# Designing a minibinder for a Sphingomonadaceae DUF4304 domain-containing protein

Target: MAYAETTTVAVEKSIAEIIGLLKKAGAVRIGQVEEPGSFTIEFFLSDRRIRFCVILPAIDEMPSVDGRGSTLTAQRRRDILAQRHRQRARALLLVIKAKLESVESRVETFEQAFLANVVLPGGATVYDSISAPIADQYAGGTPGQLRLESGGR

Starting binder: SDADRSVDATASRDGDVRTPRVRARAGGVTFNITIILEADPATPDRDAEFARAFLYSTFLPRNRRLAIAVFRALAEATGDPAYREFADEVEQ

A model of the two together, with the target as the first chain:
């Protein structure tokens, strides 16, 4: 069961709440961009640039039938899609809030809590740089060496 | 095409908080951008650099001419000459 599965809160309002949370945590430099298919929030806090880019599902990922097996209308599928977008924005708020709480309670350092989302010189996040090498090791690749890649997004 | 490119930038101020906003369109794609910059006397030069890095990562891989237009529009909307300098850097 996903967090906020039934939320009615607009994506824009959830983003505004995220921004408010970041400001309360001491971030004085925050950027956001909305484009078809994603939204991105980037901020500077604790001497690090942090980026969250959320991919939004597309209409073709929505179900074609309801729980009774009846075909969903195009409008109903668009309504489901809008709900999934609202849900993803609300889930990001929960994630950021939990990470900030973990840091405040000293369960983690700031850098530990946000490590995957730290933006490196060259513009990629730590996650962007390390995810493929990690996957290779699990698929039976050569163990032992991980390198951070520069560049990309 | 150039006919499909447009940039509208505004800036608002609420006390020490400045909020440049950009609506940029190219190739049928619209970007809505908000940047929030609160004055910090300890690091006054970091506001423009944060905005530069954020806008570079957003636009340069996609559309260099759009990036230039965005920086120029922000220079006009904010009155901050740093944005004009950033546009000149991209143009070079």
């Amino acid at each position: 069961m996903a967090y906020a599965e039934t939320t009615t809160v607009a994506v824009e309002k959830s983003i505004a709440e995220i921004i408010g949370l970041l400001k309360k945590a001491g971030a004085v430099r925050i950027g956001q961009v909305e484009e078809p298919g994603s939204f991105t929030i980037e901020f500077f806090l604790s001497d690090r640039r942090i980026r969250f880019c959320v991919i939004l599902p597309a209409i073709d990922e929505m179900p074609s039938v309801d729980g009774r097996g009846s075909t969903l209308t195009a409008q109903r599928r668009r309504d489901i899609l809008a709900q999934r977008h609202r849900q993803r924005a609300r889930a990001l708020l929960l994630v950021i809030k939990a990470k900030l709480e973990s840091v405040e309670s000293r369960v983690e350092t700031f850098e530990q809590a946000f490590l995957a989302n730290v933006v490196l010189p060259g513009g990629a996040t730590v996650y962007d740089s390390i995810s493929a090498p990690i996957a290779d090791q699990y698929a039976g690749g050569t163990p032992g060496q991980l390198r951070l890649e520069s560049g990309g997004r | 095409s150039d006919a499909d490119r447009s940039v509208d930038a505004t800036a608002s101020r609420d006390g020490d908080v400045r909020t440049p906003r950009v609506r940029a369109r190219a190739g049928g794609v619209t970007f809505n951008i908000t940047i929030i910059l609160e004055a910090d006397p300890a690091t006054p030069d970091r506001d423009a650099e944060f905005a530069r890095a954020f806008l570079y990562s957003t636009f340069l891989p996609r559309n260099r001419r759009l990036a230039i237009a965005v920086f120029r529009a922000l220079a006009e909307a904010t009155g901050d000459p740093a944005y004009r300098e950033f546009a000149d850097e991209v143009e070079q």

All structures and binding effects here are predicted by computer, not measured in a laboratory.

## The binder's pairing strand

Problem: Binder Phe31 rests against target Glu35, while binder Ile35 grazes target Ile30 and Gly31. What follows from swapping phenylalanine 31 to leucine and isoleucine 35 to histidine?

Solution: The design is predicted to bind much worse. No reliable bound arrangement emerges, so contacts cannot explain why. Only improvements carry forward, leaving the start as the best design so far.

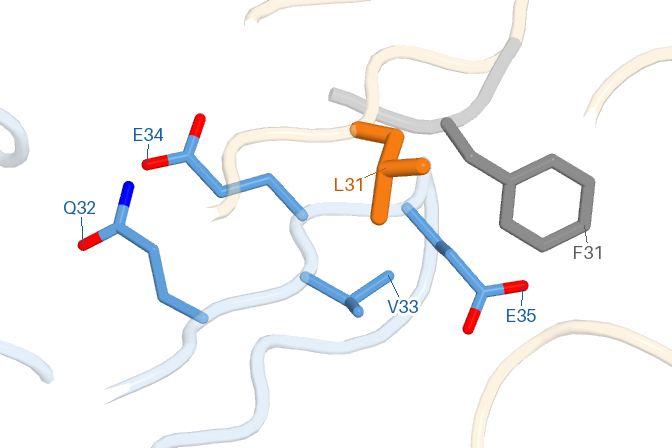
Phenylalanine 31 to leucine near target Val33 and Glu35, with old side chain gray, new orange and target residues blue. The close-ups each come from a single predicted structure, whose polar contacts are dashed; the discussion ignores those that don't recur across predictions.

Problem: Binder Asn32 pairs backbones with target Glu34, and loop residue Thr43 hydrogen-bonds to target Arg29. What about asparagine 32 to threonine with threonine 43 to aspartate?

Solution: Predicted binding is worse. The pairing holds, but Asp43 keeps only its backbone bond to Arg29. Either swap could be responsible.

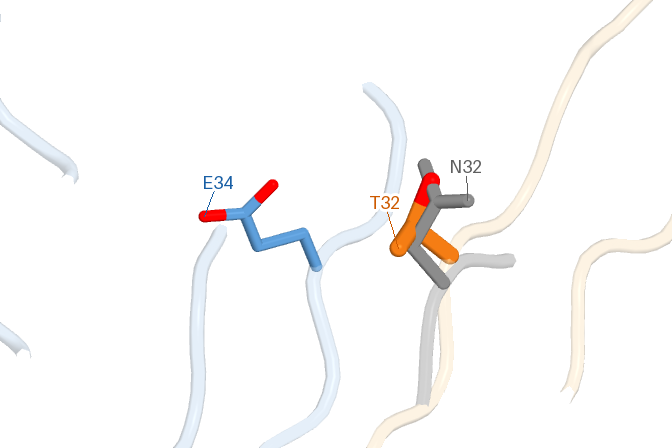
Asparagine 32 to threonine beside target Glu34.

Problem: Binder Asn32 bonds to target Glu34, and helix residue Arg46 brushes target Arg29. How do asparagine 32 to histidine and arginine 46 to lysine fare?

Solution: The design is predicted to bind about equally well. Contacts are unchanged, plausibly because backbone pairing needs no particular side chain and lysine preserves the charge.

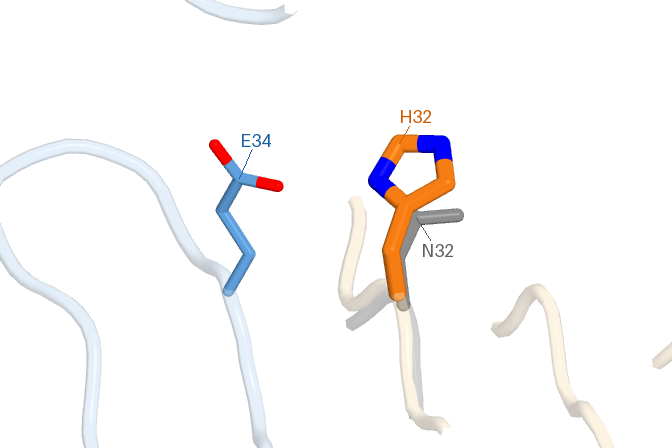
Asparagine 32 to histidine beside target Glu34.

Problem: Next to binder Asn32's partner, target Glu34, lies a strand whose Arg29 supports binder Leu37. What do asparagine 32 to isoleucine and leucine 37 to isoleucine do?

Solution: Much worse binding is predicted. Ile32 still pairs and binder Glu38 gains a salt bridge to target Lys23, but Ile37 only skims Arg29. Isoleucine branches nearer the backbone and may lack leucine's reach.

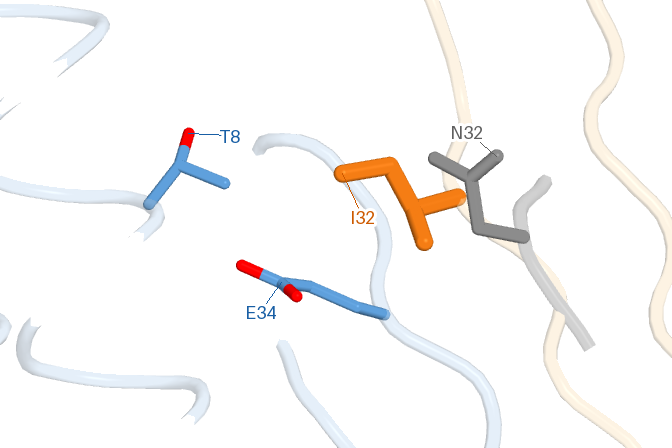
Asparagine 32 to isoleucine with target Thr8 and Glu34.

Problem: Binder Asn32 and Thr34 pair with target Glu34 and Gln32, with Thr34 also packing there. What happens with asparagine 32 to aspartate and threonine 34 to leucine?

Solution: Predicted binding hardly changes. Asp32 puts negative charge near Glu34 and Leu34 loses the packing, but both backbone bonds survive, suggesting they matter more.

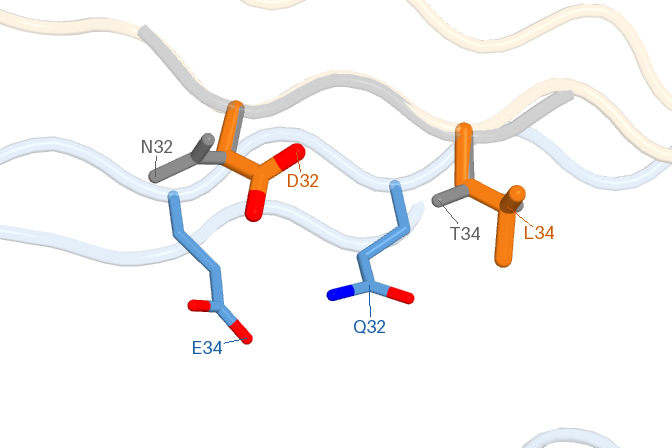
Threonine 34 to leucine and asparagine 32 to aspartate opposite target Gln32 and Glu34.

## The helix face and neighboring strands

Problem: Binder Thr34 pairs with target Gln32, while helix residue Phe50 covers target Arg29, Ile30, Gly31, Phe43, Phe44 and Arg49. How do threonine 34 to asparagine and phenylalanine 50 to serine fare?

Solution: This design is predicted to bind much worse. The binder shifts, Asn34 loses the pairing, and Ser50 packs against Arg29 alone. Small, polar serine probably leaves the largely hydrophobic patch unfilled.

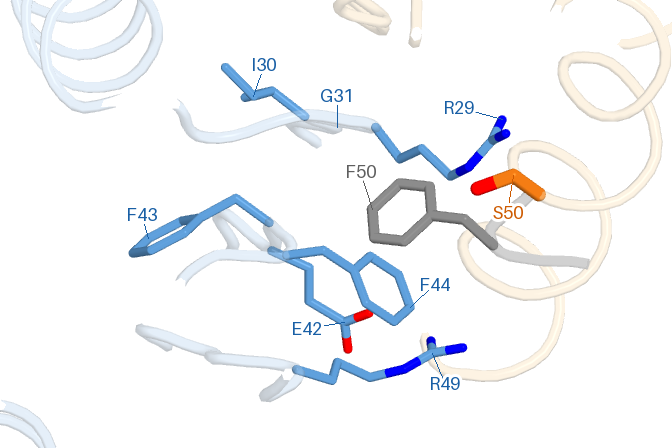
Phenylalanine 50 to serine near target Arg29, Phe43 and Phe44.

Problem: Binder Pro20, in another strand, has no lasting target contact, and binder Val29 leans on target Pro36. What about proline 20 to leucine with valine 29 to isoleucine?

Solution: The design is predicted to bind better and becomes the best design so far, keeping both swaps. The contact partners stay the same. Isoleucine may cover Pro36 more fully, or leucine may steady its strand by restoring the backbone hydrogen that proline lacks.

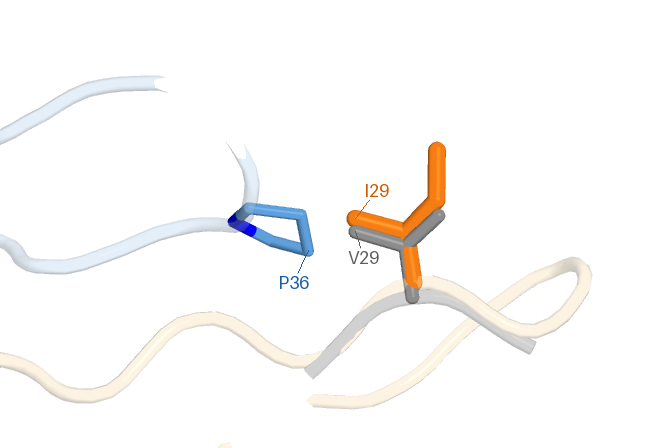
Valine 29 to isoleucine beside target Pro36.

Problem: Binder Thr34 pairs with target Gln32, and binder Ser57 lightly touches target Glu42, Arg49 and Arg51. What comes of threonine 34 to valine and serine 57 to arginine?

Solution: The prediction is worse binding. Val34 still pairs. Arg57 forms a salt bridge with Glu42 but presses against Arg51, where repulsion may outweigh the gain.

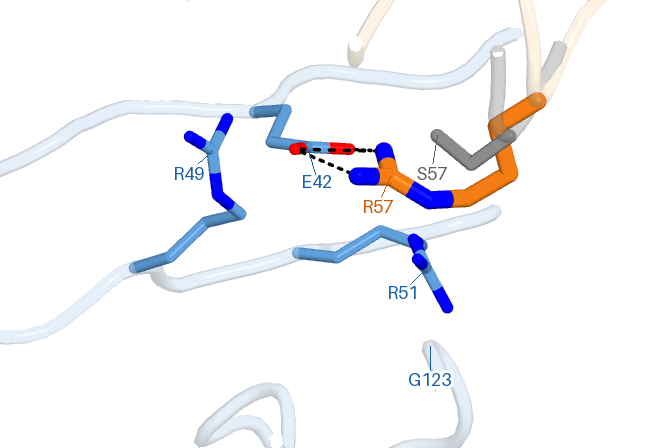
Serine 57 to arginine among target Glu42, Arg49 and Arg51.

Problem: Binder Glu38 pairs with and packs against target Val28, and binder Phe50 fills its broad patch. How do glutamate 38 to valine and phenylalanine 50 to lysine compare?

Solution: They are predicted to bind much worse. Val38 retains its contacts, but Lys50 packs only against target Arg29, which loses its bonds to binder Thr43 and Asp47. A positive chain likely suits this arginine-flanked patch poorly.

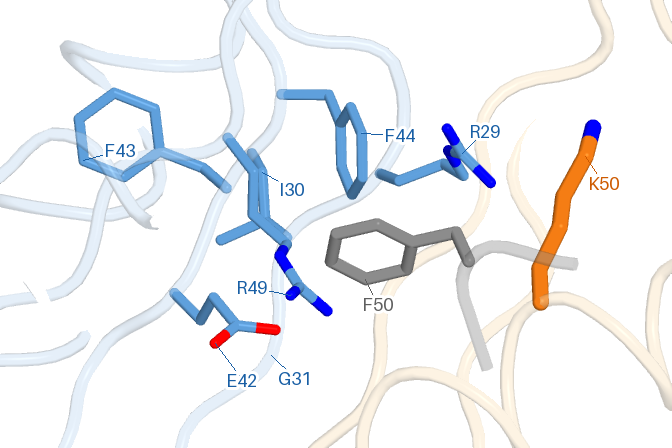
Phenylalanine 50 to lysine near target Arg29, Phe44 and Arg49.

Problem: Binder Ile33 sits against target Val33, and binder Phe50 spans the patch around target Gly31. What follows from isoleucine 33 to valine and phenylalanine 50 to methionine?

Solution: Again, the design is predicted to bind much worse. The binder's new valine keeps its contact, but Met50 holds only target Arg29, and binder Glu38 comes unpaired. Hydrophobicity without a flat ring seems insufficient.

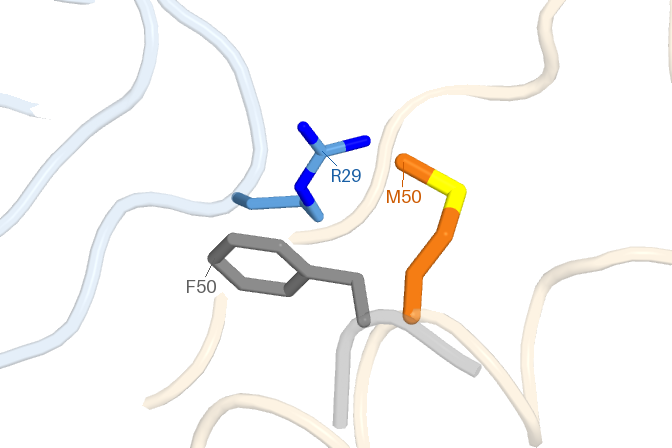
Phenylalanine 50 to methionine by target Arg29, with the old binder overlaid on the new pose.

Problem: On the binder's helix, Ala53 grazes target Arg49 and Thr58 grazes target Val33. What about alanine 53 to arginine with threonine 58 to aspartate?

Solution: Predicted binding is far worse. Arg53 approaches Arg49, and Asp58 nears target Glu42 while bridging to target Arg51. These like-charge encounters may unsettle the helix, whose Arg62 loses its salt bridge to target Glu35.

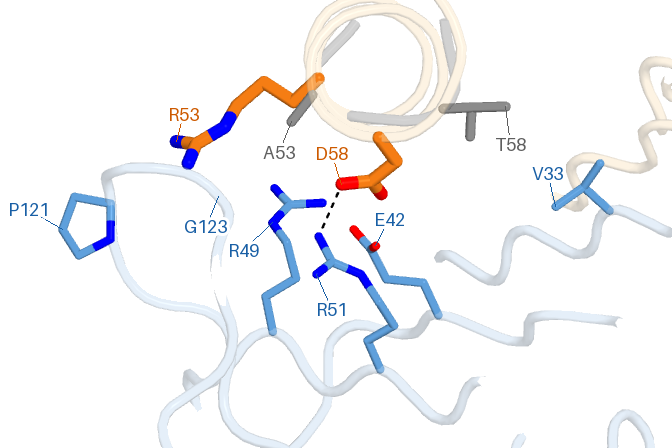
Threonine 58 to aspartate and alanine 53 to arginine near target Glu42, Arg49 and Arg51.

Problem: Binder Ile35 skims target Ile30 and Gly31, within the patch under binder Phe50. What do isoleucine 35 to valine and phenylalanine 50 to tyrosine do?

Solution: The pair is predicted to bind much worse. Val35 stays peripheral, while Tyr50 retains only target Arg29 and Phe44. The patch may have no room for a hydroxyl.

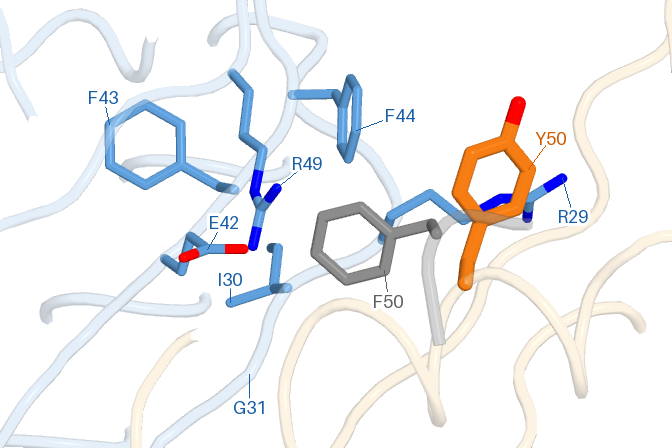
Phenylalanine 50 to tyrosine near target Arg29, Gly31 and Phe44.

Problem: Binder Phe31 contacts target Val33 and Glu35, and binder Phe54 covers target Gly31, Gln32, Val33 and Glu42. How do phenylalanine 31 to tyrosine and phenylalanine 54 to alanine fare?

Solution: Much worse binding is expected. Tyr31 keeps only Glu35, and Ala54 scarcely reaches the target. Losing the helix ring's broad coverage is the likelier cause.

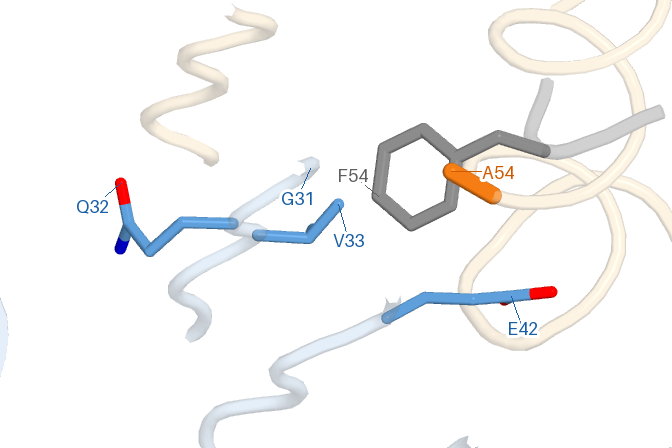
Phenylalanine 54 to alanine over target Gly31, Gln32, Val33 and Glu42.

## Strand side chains and the surroundings of target Arg29

Problem: Binder Phe31 lies against target Val33 and Glu35, and binder Thr34 pairs with target Gln32. What about phenylalanine 31 to arginine with threonine 34 to isoleucine?

Solution: The design is predicted to bind about the same and is not kept. Arg31 forms a salt bridge with Glu35 and Ile34 adds packing against Gln32, perhaps offsetting the lost ring.

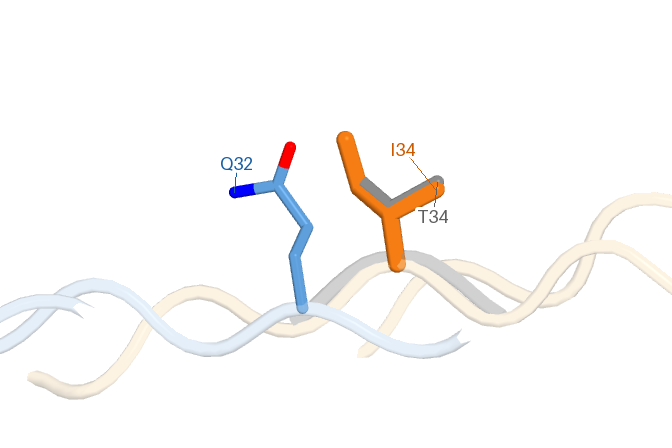
Threonine 34 to isoleucine beside target Gln32.

Problem: Binder Ile36 pairs with target Ile30 and touches target Ile19 and Lys23, while binder Leu37 meets target Arg29. What follows from isoleucine 36 to leucine and leucine 37 to alanine?

Solution: This design is predicted to bind worse. Leu36 stays paired but trades Ile19 for packing against Ile30, and Ala37 hardly reaches Arg29. Both may loosen this end of the strand.

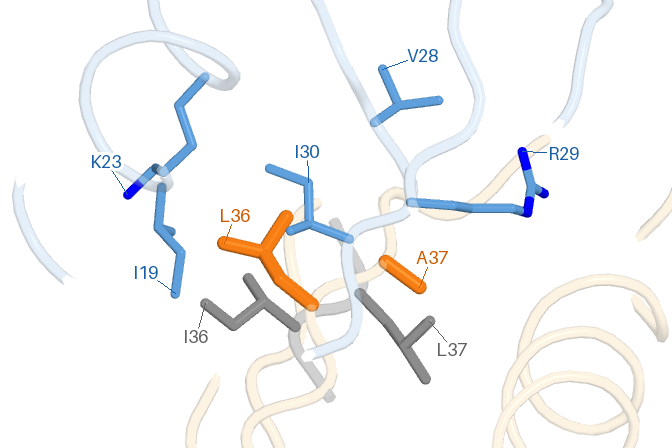
Isoleucine 36 to leucine and leucine 37 to alanine near target Ile19, Arg29 and Ile30.

Problem: Binder Thr43 hydrogen-bonds to target Arg29, at the edge of binder Phe50's patch. How do threonine 43 to isoleucine and phenylalanine 50 to tyrosine fare?

Solution: Predicted binding is much worse. Ile43 cannot offer threonine's hydroxyl, and Tyr50 packs against Arg29 alone. Tyrosine's second poor showing points to position 50, though it is never swapped by itself.

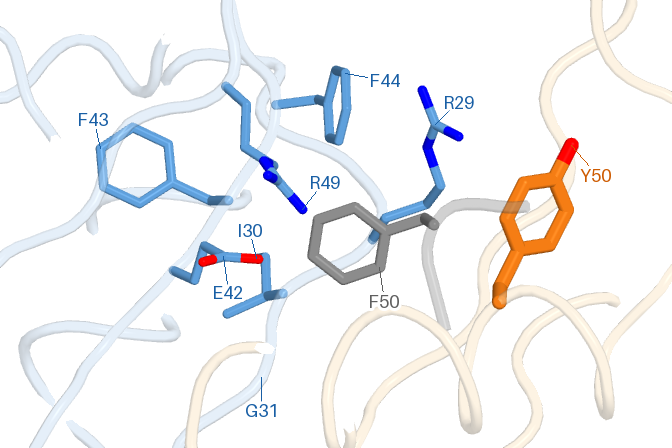
Phenylalanine 50 to tyrosine near target Arg29, Phe43 and Phe44.

Problem: Binder Arg46 now lies against target Arg29, which forms a salt bridge with binder Asp47. What happens with arginine 46 to alanine and aspartate 47 to asparagine?

Solution: The design is predicted to bind better, and both swaps enter the best design so far. Ala46 still packs against Arg29, while the salt bridge and binder Thr43's hydrogen bond disappear. Removing a positive neighbor of Arg29 may help, although lysine at 46 also carried that charge and no design isolates the effect.

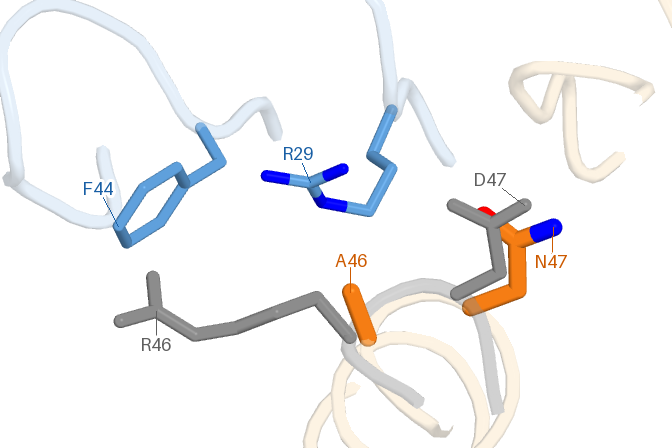
Arginine 46 to alanine and aspartate 47 to asparagine near target Arg29 and Phe44.

Problem: Binder Glu38 pairs with target Val28 and bridges to target Arg29, while binder Thr58 now rests on target Val33. What about glutamate 38 to proline with threonine 58 to isoleucine?

Solution: Better binding is predicted, and both swaps stay. Pro38 gives up both polar bonds but packs against Val28 and Arg29, and Ile58 contacts Val33. Proline may stiffen the strand's end, and isoleucine may match that hydrophobic spot better.

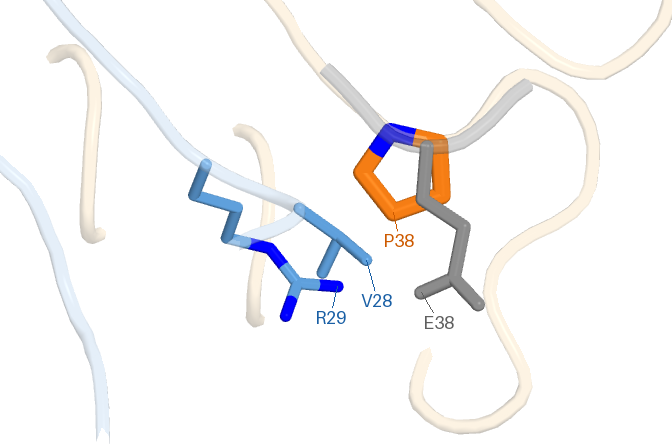
Glutamate 38 to proline beside target Val28 and Arg29.

## The whole interface

This last design is the best overall, with a confidently modelled interface and much better predicted binding than the start. It carries Leu20, Ile29, Pro38, Ala46, Asn47 and Ile58.

Final binder: SDADRSVDATASRDGDVRTLRVRARAGGITFNITIILPADPATPDANAEFARAFLYSIFLPRNRRLAIAVFRALAEATGDPAYREFADEVEQ

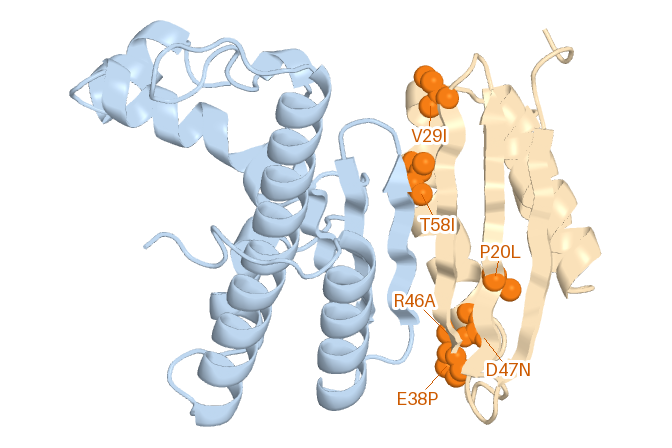
The final complex, with target pale blue, binder pale orange and changed side chains as orange spheres.

The predictions favor a binder strand whose positions 32, 34 and 36 pair with target Glu34, Gln32 and Ile30. Side chains can vary at 32 and 34. Hydrophobic packing comes from binder Ile29 on target Pro36, binder Ile33 and Ile58 on target Val33, and binder Ile36 on target Ile19. Binder position 31 seems to accept phenylalanine or arginine facing target Glu35, which also forms a salt bridge with binder Arg62.

On the binder's helix, the predictions favor phenylalanine at 50 and 54, covering the surface around target Gly31. Around target Arg29, they favor neutral binder residues: Leu37 and Pro38 for packing, a small Ala46, and Asn47, which hydrogen-bonds to it in the final model. They disfavor replacing either helix ring, shortening binder Leu37's reach, and placing like charges near target Glu42, Arg49 or Arg51. Because swaps come in pairs, each preference remains an inference.